Engineer: A histidine sits on a helix of bacterial guanine deaminase, with a leucine and charged side chains close by. That site is our target, and the binder is a 94-residue minibinder.

The target sequence is MNTEDLQKKYMRLAIHDAEQNCKTGNGGPFGACIVKQGEVIAVAHNTVLQADATCHAEVNAIRQASQVLNTYDLSGCMIYSTTEPCPMCFSAIHWANIAQIISGTCIADVQKMGFHELPITNQTLKELGNSPIQLTPNFLREECLLLLQHWQNSEQGHAY

The starting binder is DRAERLREQFVRRARQLLEADADDEEELEEFDEEFEEEYGDIEVTAEEAEAMWADEEAEKEILDLIVAVQNADPKVRRYFLKIQRTFLFVPEAQ

Predicted complex (target, then binder):
């Protein structure tokens, strides 16, 4: 597999985990996958409705990756997020030393669905904070949009 | 073909690990020793790893297993990294 084909598999893992979670009611339609040196370290989904307001997919993935790697330092990792991380998650990613965010949909997409987003983009946070994180938006955007649409059309699809 | 056999071996070992008792460290160590004995010298090419995901049913089965392992105890998840490294995420040769 070339690099792009592997990246699609990583994002599809995040999508698949989020789709499975949509059936449980534990949180919204958001998934994340952390990769280091081509290996999947963690796949996680939003558990806000099960746990608390901080349990976004990206924060959960960081916690899981830190446990697996036995360190808080996720240098050399990349994170695939089905939706652009909110400001909280971007900050967590920055403090974890994750090198790159690859995202599918953006904050504006989910804000239109009624989620109470804090609508500050990753680009704005990166610029203002002088963060070294590389941003790759719109990766598998159409598949990530389908994840949002499937959730919105489901019995669990109530924005919060 | 070889890709199909590799996928079956991945699935078998992933399910075995998911059934393991995370608190039984001897069981996990035995899993690791058996895995290294059987697969320690196996060579999976990037093309073979790609072929394992070739159709939608194969892809879904692999994705289901990876997601299921993420809900497992951290000790189980660490052993699963070996399975992933051996069978799934093999980069193209330089």
């Amino acid at each position: 597999m070339n690099t792009e084909d592997l990246q699609k598999k990583y994002m599809r893992l995040a999508i698949h985990d989020a789709e499975q979670n949509c059936k449980t009611g534990n949180g919204g339609p958001f998934g994340a996958c952390i990769v280091k040196q081509g290996e999947v370290i963690a796949v996680a989904h939003n558990t806000v409705l099960q746990a608390d307001a901080t349990c976004h997919a990206e924060v959960n993935a960081i916690r899981q990756a830190s446990q697996v790697l036995n360190t808080y330092d996720l240098s050399g990792c990349m994170i695939y997020s089905t939706t652009e991380p909110c400001p909280m998650c971007f900050s967590a990613i920055h403090w974890a030393n994750i090198a790159q965010i690859i995202s599918g949909t953006c904050i504006a997409d989910v804000q239109k669905m009624g989620f109470h987003e804090l609508p500050i983009t990753n680009q704005t946070l990166k610029e203002l904070g002088n963060s070294p994180i590389q941003l790759t938006p719109n990766f598998l955007r159409e598949e990530c949009l389908l994840l949002l649409q499937h959730w919105q059309n489901s019995e669990q699809g109530h924005a919060y | 073909d070889r890709a199909e056999r590799l996928r079956e071996q991945f699935v078998r070992r992933a399910r075995q690990l998911l059934e393991a008792d995370a608190d039984d460290e001897e069981e996990l160590e035995e899993f690791d020793e058996e895995f290294e004995e059987e697969y320690g010298d196996i060579e999976v090419t990037a093309e073979e790893a790609e072929a394992m995901w070739a159709d939608e049913e194969a892809e879904k089965e692999i994705l289901d297993l990876i997601v299921a392992v993420q809900n497992a105890d951290p000790k189980v998840r660490r052993y699963f990294l070996k399975i992933q490294r051996t069978f799934l995420f093999v980069p193209e040769a330089q």

How do they meet?

Analyst: The binder's fourth helix lies along the target helix bearing that histidine, H16, while its fifth helix and the following loop reach the strand around target V40. All structures and outcomes here are computed, and none has been checked by experiment.

Engineer: The first design makes two binder mutations, I42->E and K60->L. Loop residue I42 has no lasting target contact, and K60 in helix 4 only grazes target H16. What happens?

Analyst: The pair is predicted to be beneficial, and this design becomes the parent, the best so far, on which further mutations are made and judged. Neither new residue holds a contact, so the interface does not explain the gain, and neither can take the credit alone.

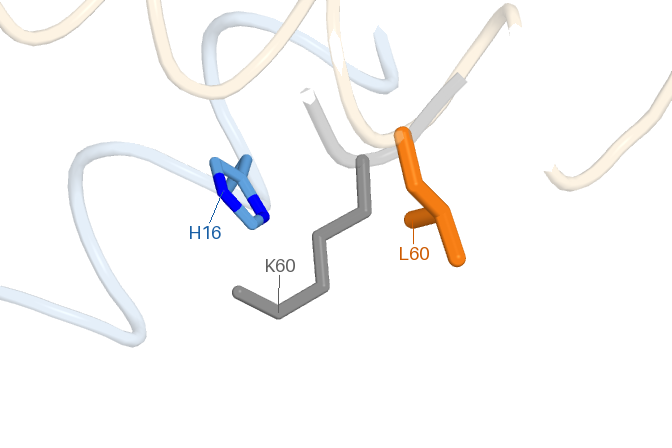
K60->L near target H16, with the old side chain gray, the new one orange and target residues blue. These views use one predicted model apiece and draw its polar contacts as dashes; some don't hold up in repeat predictions, and the text doesn't count them.

Engineer: What about E59->Q with R85->L? E59 in helix 4 forms salt bridges with target K9 and R12, and R85 in helix 5 packs and pairs with target E39.

Analyst: Predicted affinity is far lower, and no reliable binding mode emerges. Both mutations remove a charge that complements the target, which probably accounts for it.

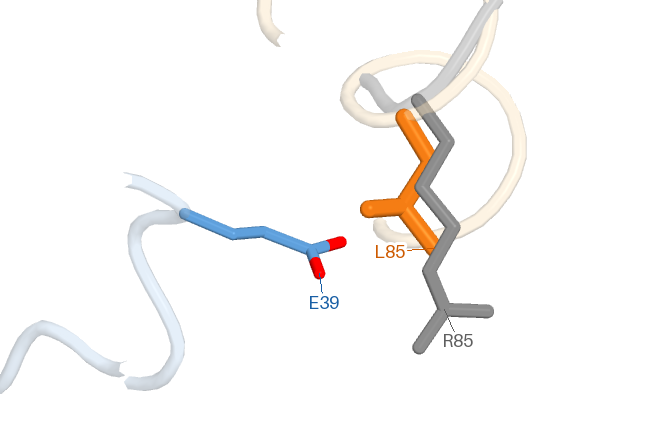
R85->L beside target E39, overlaid on the parent's pose.

Engineer: Suppose we combine E59->L, at that same salt-bridging position, with P74->G, where the helix 5 proline just brushes target Q67.

Analyst: The calculation strongly disfavors it. L59 packs against target L13 and H16 instead, and G74 has no stable contact. Binder W53, E56 and L60 gain packing, but D64 and R77 lose hydrogen bonds. The new packing apparently cannot replace the polar contacts, though glycine may also loosen its helix.

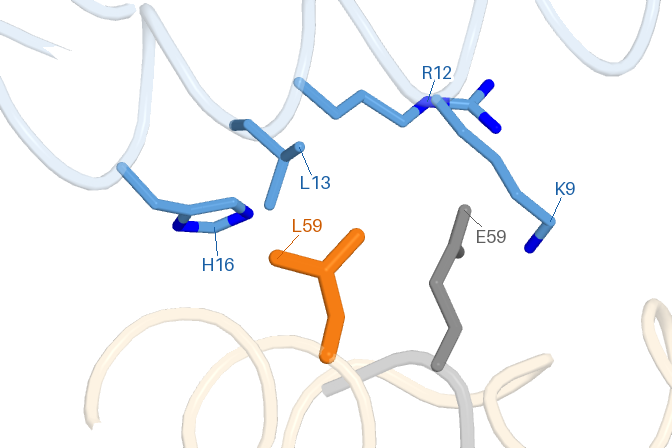
E59->L with target K9, R12, L13 and H16.

Engineer: Next is Q70->E with R85->A, at the partner of target E39. Q70 in helix 4 rests on target A42 and V43 and hydrogen-bonds to the V43 backbone.

Analyst: This design is predicted to bind much more weakly, with no dependable placement. Glutamate lacks glutamine's hydrogen-bond donor, and alanine cannot form a salt bridge. Either could be responsible.

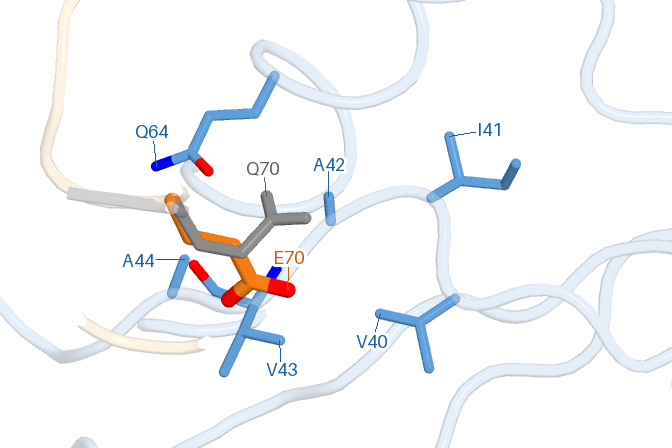
Q70->E overlaid on the parent's pose, near target A42, V43 and Q64.

Engineer: And W53->Y with L63->E? W53 in helix 3 packs on target K9 and makes a backbone hydrogen bond to it. L63 in helix 4 lies against target L13 and H16.

Analyst: Together they are predicted to be highly deleterious, leaving the pose uncertain. Burying a carboxylate against leucine is likely costly, but the smaller ring at 53 may contribute too.

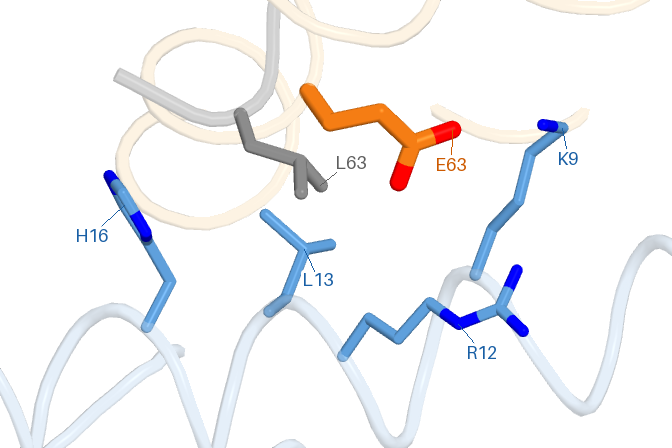
L63->E overlaid on the parent's pose, with target K9, R12, L13 and H16.

Engineer: How does V67->T fare alone? That helix 4 valine packs against target H16 and D17.

Analyst: It is predicted to diminish binding. Threonine only skims target H16, D17 and Q20. It has much the same shape as valine with a hydroxyl replacing a methyl, so this spot seems to prefer a nonpolar surface despite its polar neighbors.

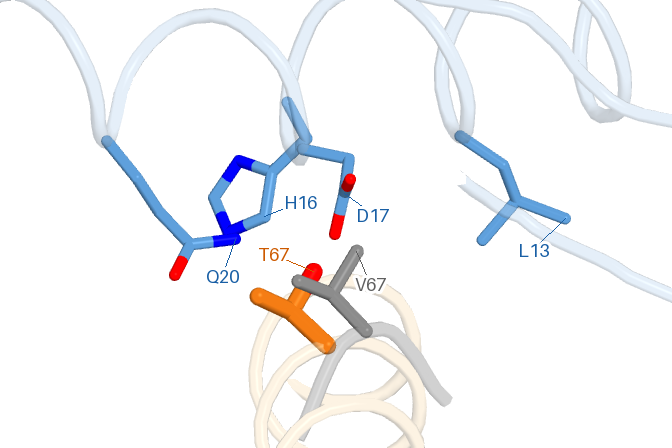
V67->T with target L13, H16, D17 and Q20.

Engineer: How about L81->Y? In the parent, this helix 5 leucine contacts target E39 and V68.

Analyst: The calculation strongly favors it, and it becomes the new parent. Y81 packs on target I41 and V68 and hydrogen-bonds to the I41 backbone. Binder Q70 gains a hydrogen bond to target Q64, while R77 and R78 lose theirs to target Q67. Tyrosine probably suits the site because its ring covers nonpolar side chains while its hydroxyl can reach the strand's backbone.

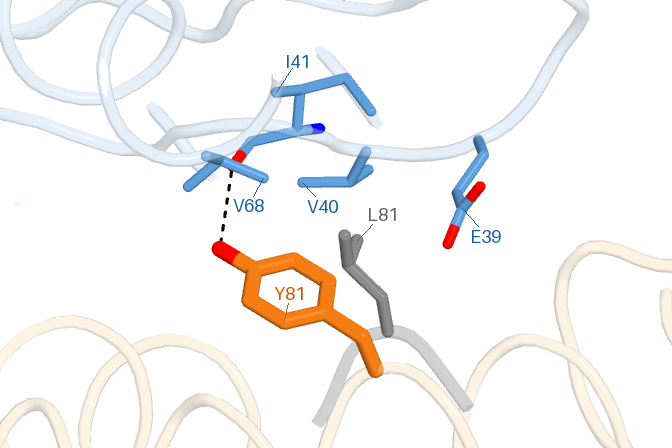
L81->Y with target E39, V40, I41 and V68.

Engineer: What does I66->Y do? The isoleucine, in helix 4, sits against target L13.

Analyst: Predicted affinity falls sharply. Y66 keeps L13 and reaches target V40, but binder Q70 loses its contacts with target A42 and Q64, and binder N71 loses its hydrogen bond to target D17. The bulky ring seems to push its neighbors out of position.

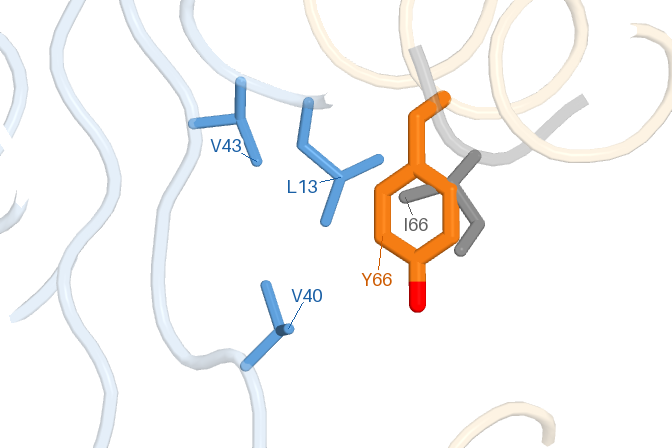
I66->Y with target L13, V40 and V43.

Engineer: Then take L63->M, where the leucine now packs on target R12, L13 and H16.

Analyst: The design is predicted to bind more weakly. Methionine touches the same residues, yet binder V67 comes off target H16 and the bond from N71 to target D17 disappears. Leucine's compact, branched shape may seat the helix better.

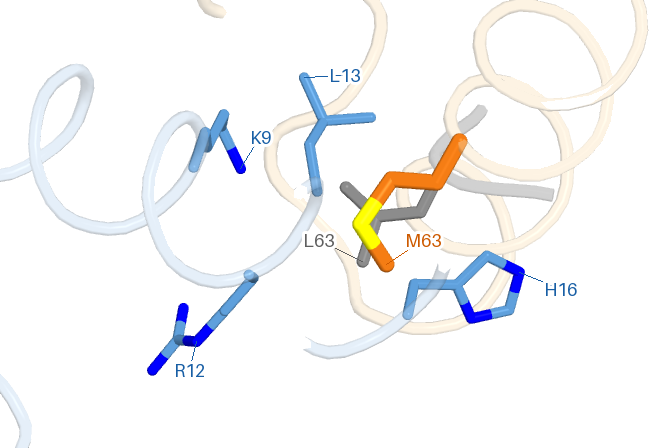
L63->M with target K9, R12, L13 and H16.

Engineer: What if D64->E accompanies R85->A? D64 in helix 4 hydrogen-bonds to target H16, and R85 bridges to target E39.

Analyst: That is predicted to diminish binding greatly. E64 and A85 hardly reach those partners. Glutamate may be too long for the histidine bond, and alanine has no charge to offer, but the two effects cannot be separated.

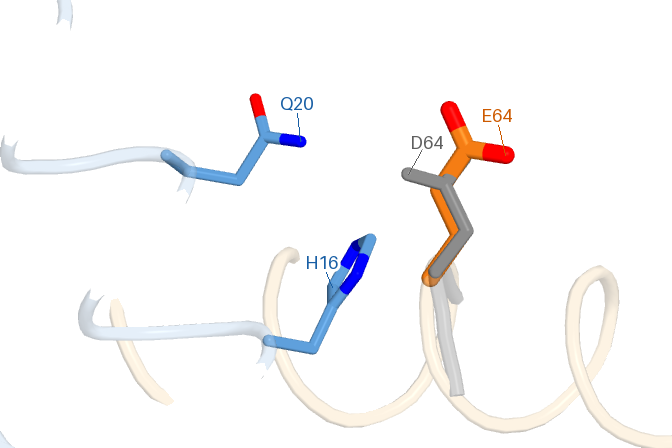
D64->E with target H16 and Q20.

Engineer: Consider Y81->W with F89->Y. Y81 has its hold on target I41 and V68, and F89, in the loop after helix 5, packs on target Y10, G38, E39 and V40.

Analyst: The pair is heavily disfavored by the calculation, which finds no convincing arrangement. Tryptophan is larger and lacks the hydroxyl, while tyrosine adds one to a ring that may have no room for it. Either could spoil the fit.

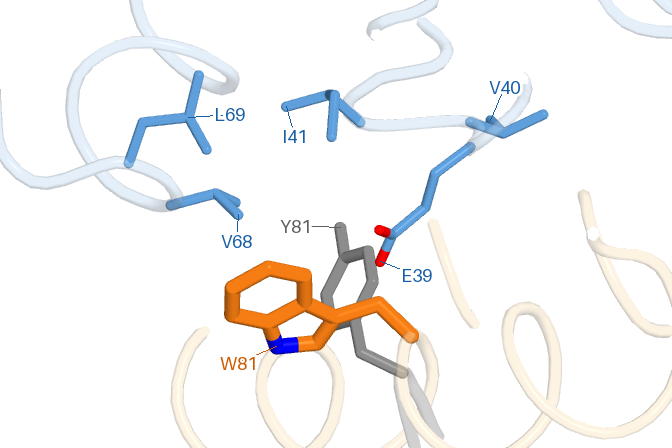
Y81->W with target E39, V40, I41, V68 and L69.

Engineer: And F89->L at that loop position, together with L6->V? The binder's L6, in helix 1, makes no regular target contact.

Analyst: Predicted affinity is lower. V6 also stays off the target, and L89 keeps target G38 and E39 but loses Y10 and V40. Binder E50 and Q84 pick up contacts, yet the lost aromatic packing probably matters more, although an indirect effect of V6 is possible.

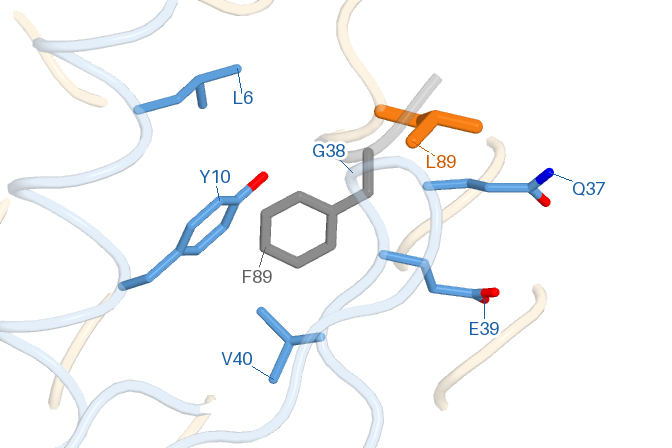
F89->L with target Y10, G38, E39 and V40.

Engineer: What comes of E50->M with N71->Y? E50 in helix 3 touches target M1, and N71 in helix 4 hydrogen-bonds to target D17.

Analyst: The combination is predicted to be neutral, so the parent stays. M50 spreads over target M1, D5, L6 and K9, and Y71 packs and hydrogen-bonds with target D17 and H45. The wider contact brings no net gain, for reasons the structure leaves unclear.

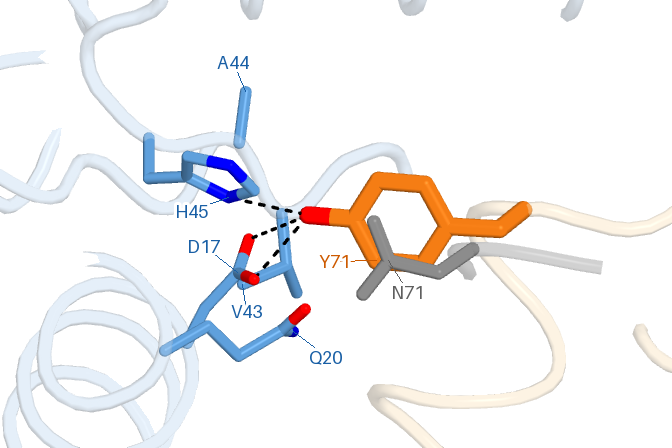
N71->Y with target D17, Q20, V43 and H45.

Engineer: Now E59->R by itself, at the glutamate paired with target K9 and R12?

Analyst: It is predicted to be severely deleterious, and the binder has no well-defined position. A positive side chain facing two positive residues presumably turns attraction into repulsion.

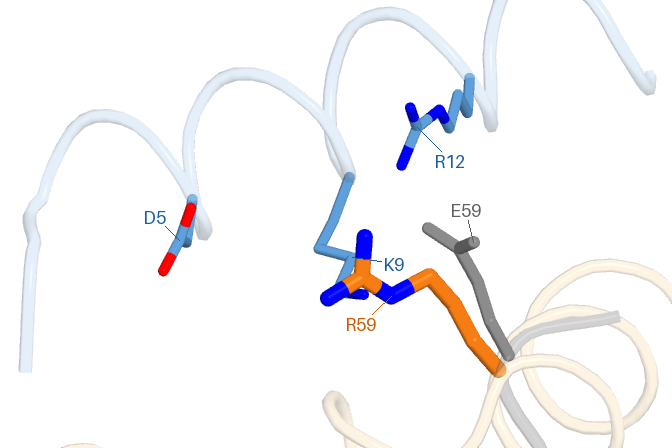
E59->R overlaid on the parent's pose, with target D5, K9 and R12.

Engineer: How do E50->Q and Q84->N fare together? E50 lies on target M1, and Q84 in helix 5 hydrogen-bonds to target E39 and the V40 backbone.

Analyst: Much weaker binding is predicted, with no trustworthy pose. Asparagine is one carbon shorter and may fall short of the strand, though the lost charge at 50 could also play a part.

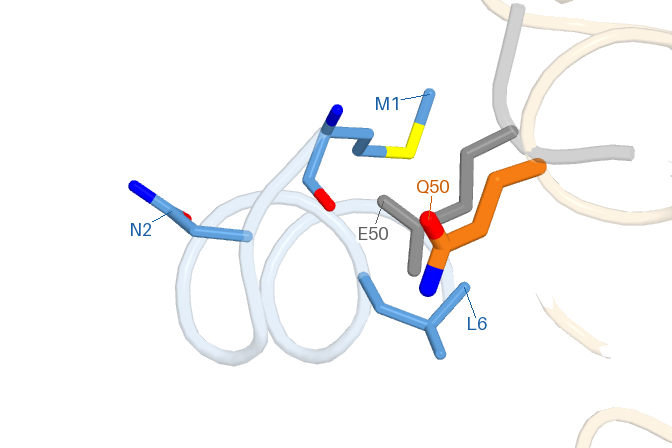
E50->Q with target M1, N2 and L6.

Engineer: What about E59->Q alone, keeping the shape of the residue that bridges to target K9 and R12?

Analyst: Predicted affinity is far lower. Q59 scarcely meets R12, and binder W53, L63 and Q70 each lose a contact, while the binder's tail gains some at target M1 and L6. With the leucine and arginine designs, this suggests that position 59 needs its negative charge.

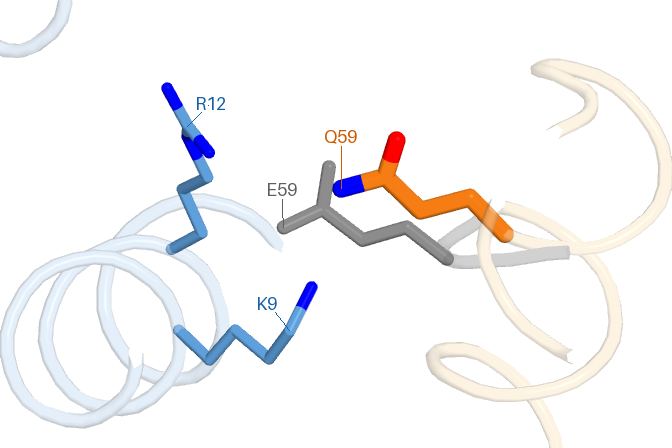
E59->Q with target K9 and R12.

Engineer: And A54->S with F89->L? A54 in helix 3 lightly touches target K9, and F89 covers the patch around target Y10 and V40.

Analyst: The calculation disfavors this by a wide margin and settles on no credible pose. The earlier F89->L design suffered less, so the serine may add to the cost, but neither mutation appears alone.

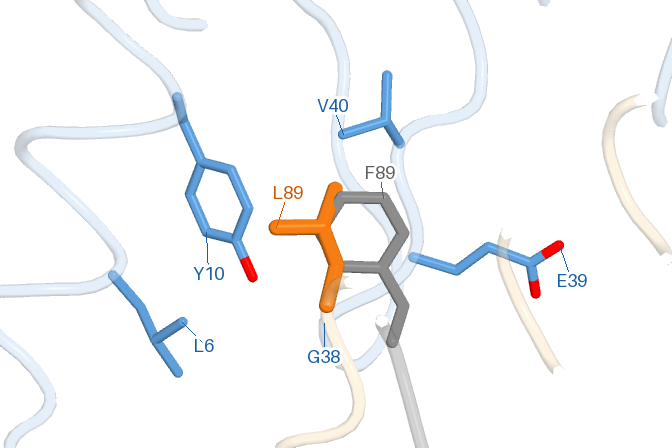
F89->L with target L6, Y10, G38, E39 and V40.

Engineer: Which design is best overall?

Analyst: The one carrying I42->E, K60->L and L81->Y. It is predicted to bind much more tightly than the start, with a confidently modelled interface.

Its sequence is DRAERLREQFVRRARQLLEADADDEEELEEFDEEFEEEYGDEEVTAEEAEAMWADEEAELEILDLIVAVQNADPKVRRYFYKIQRTFLFVPEAQ

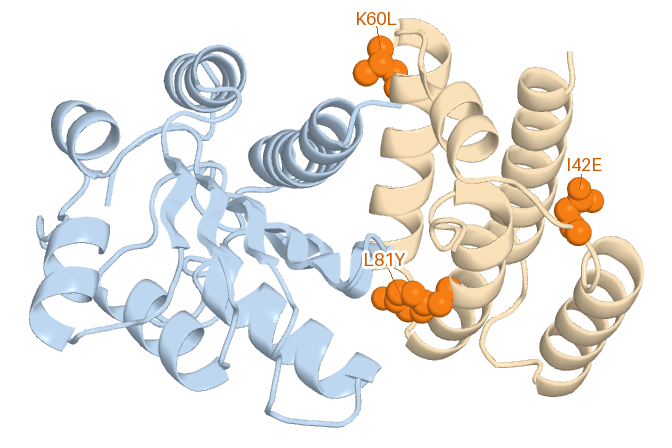
The final complex, with the target pale blue, the binder pale orange and side chains that differ from the start as orange spheres.

Engineer: So what does this target want from a binder?

Analyst: Along the target helix, the predictions favor a negative charge at binder position 59, facing K9 and R12, and compact nonpolar residues at 63, 66 and 67, over L13 and H16. At the target strand, they favor tyrosine at binder 81, combining packing on I41 and V68 with a backbone hydrogen bond.

With less certainty, because the mutations come in pairs, they favor keeping binder W53 on target K9, D64 at target H16, Q70 and Q84 bonded to the strand backbone, R85 opposite target E39, and F89 over target Y10 and V40.

They argue against removing or reversing the charge at 59, or putting a bulky ring at 66, methionine at 63 or a hydroxyl at 67. Extra contacts alone do not raise predicted affinity, especially when they displace existing hydrogen bonds and salt bridges.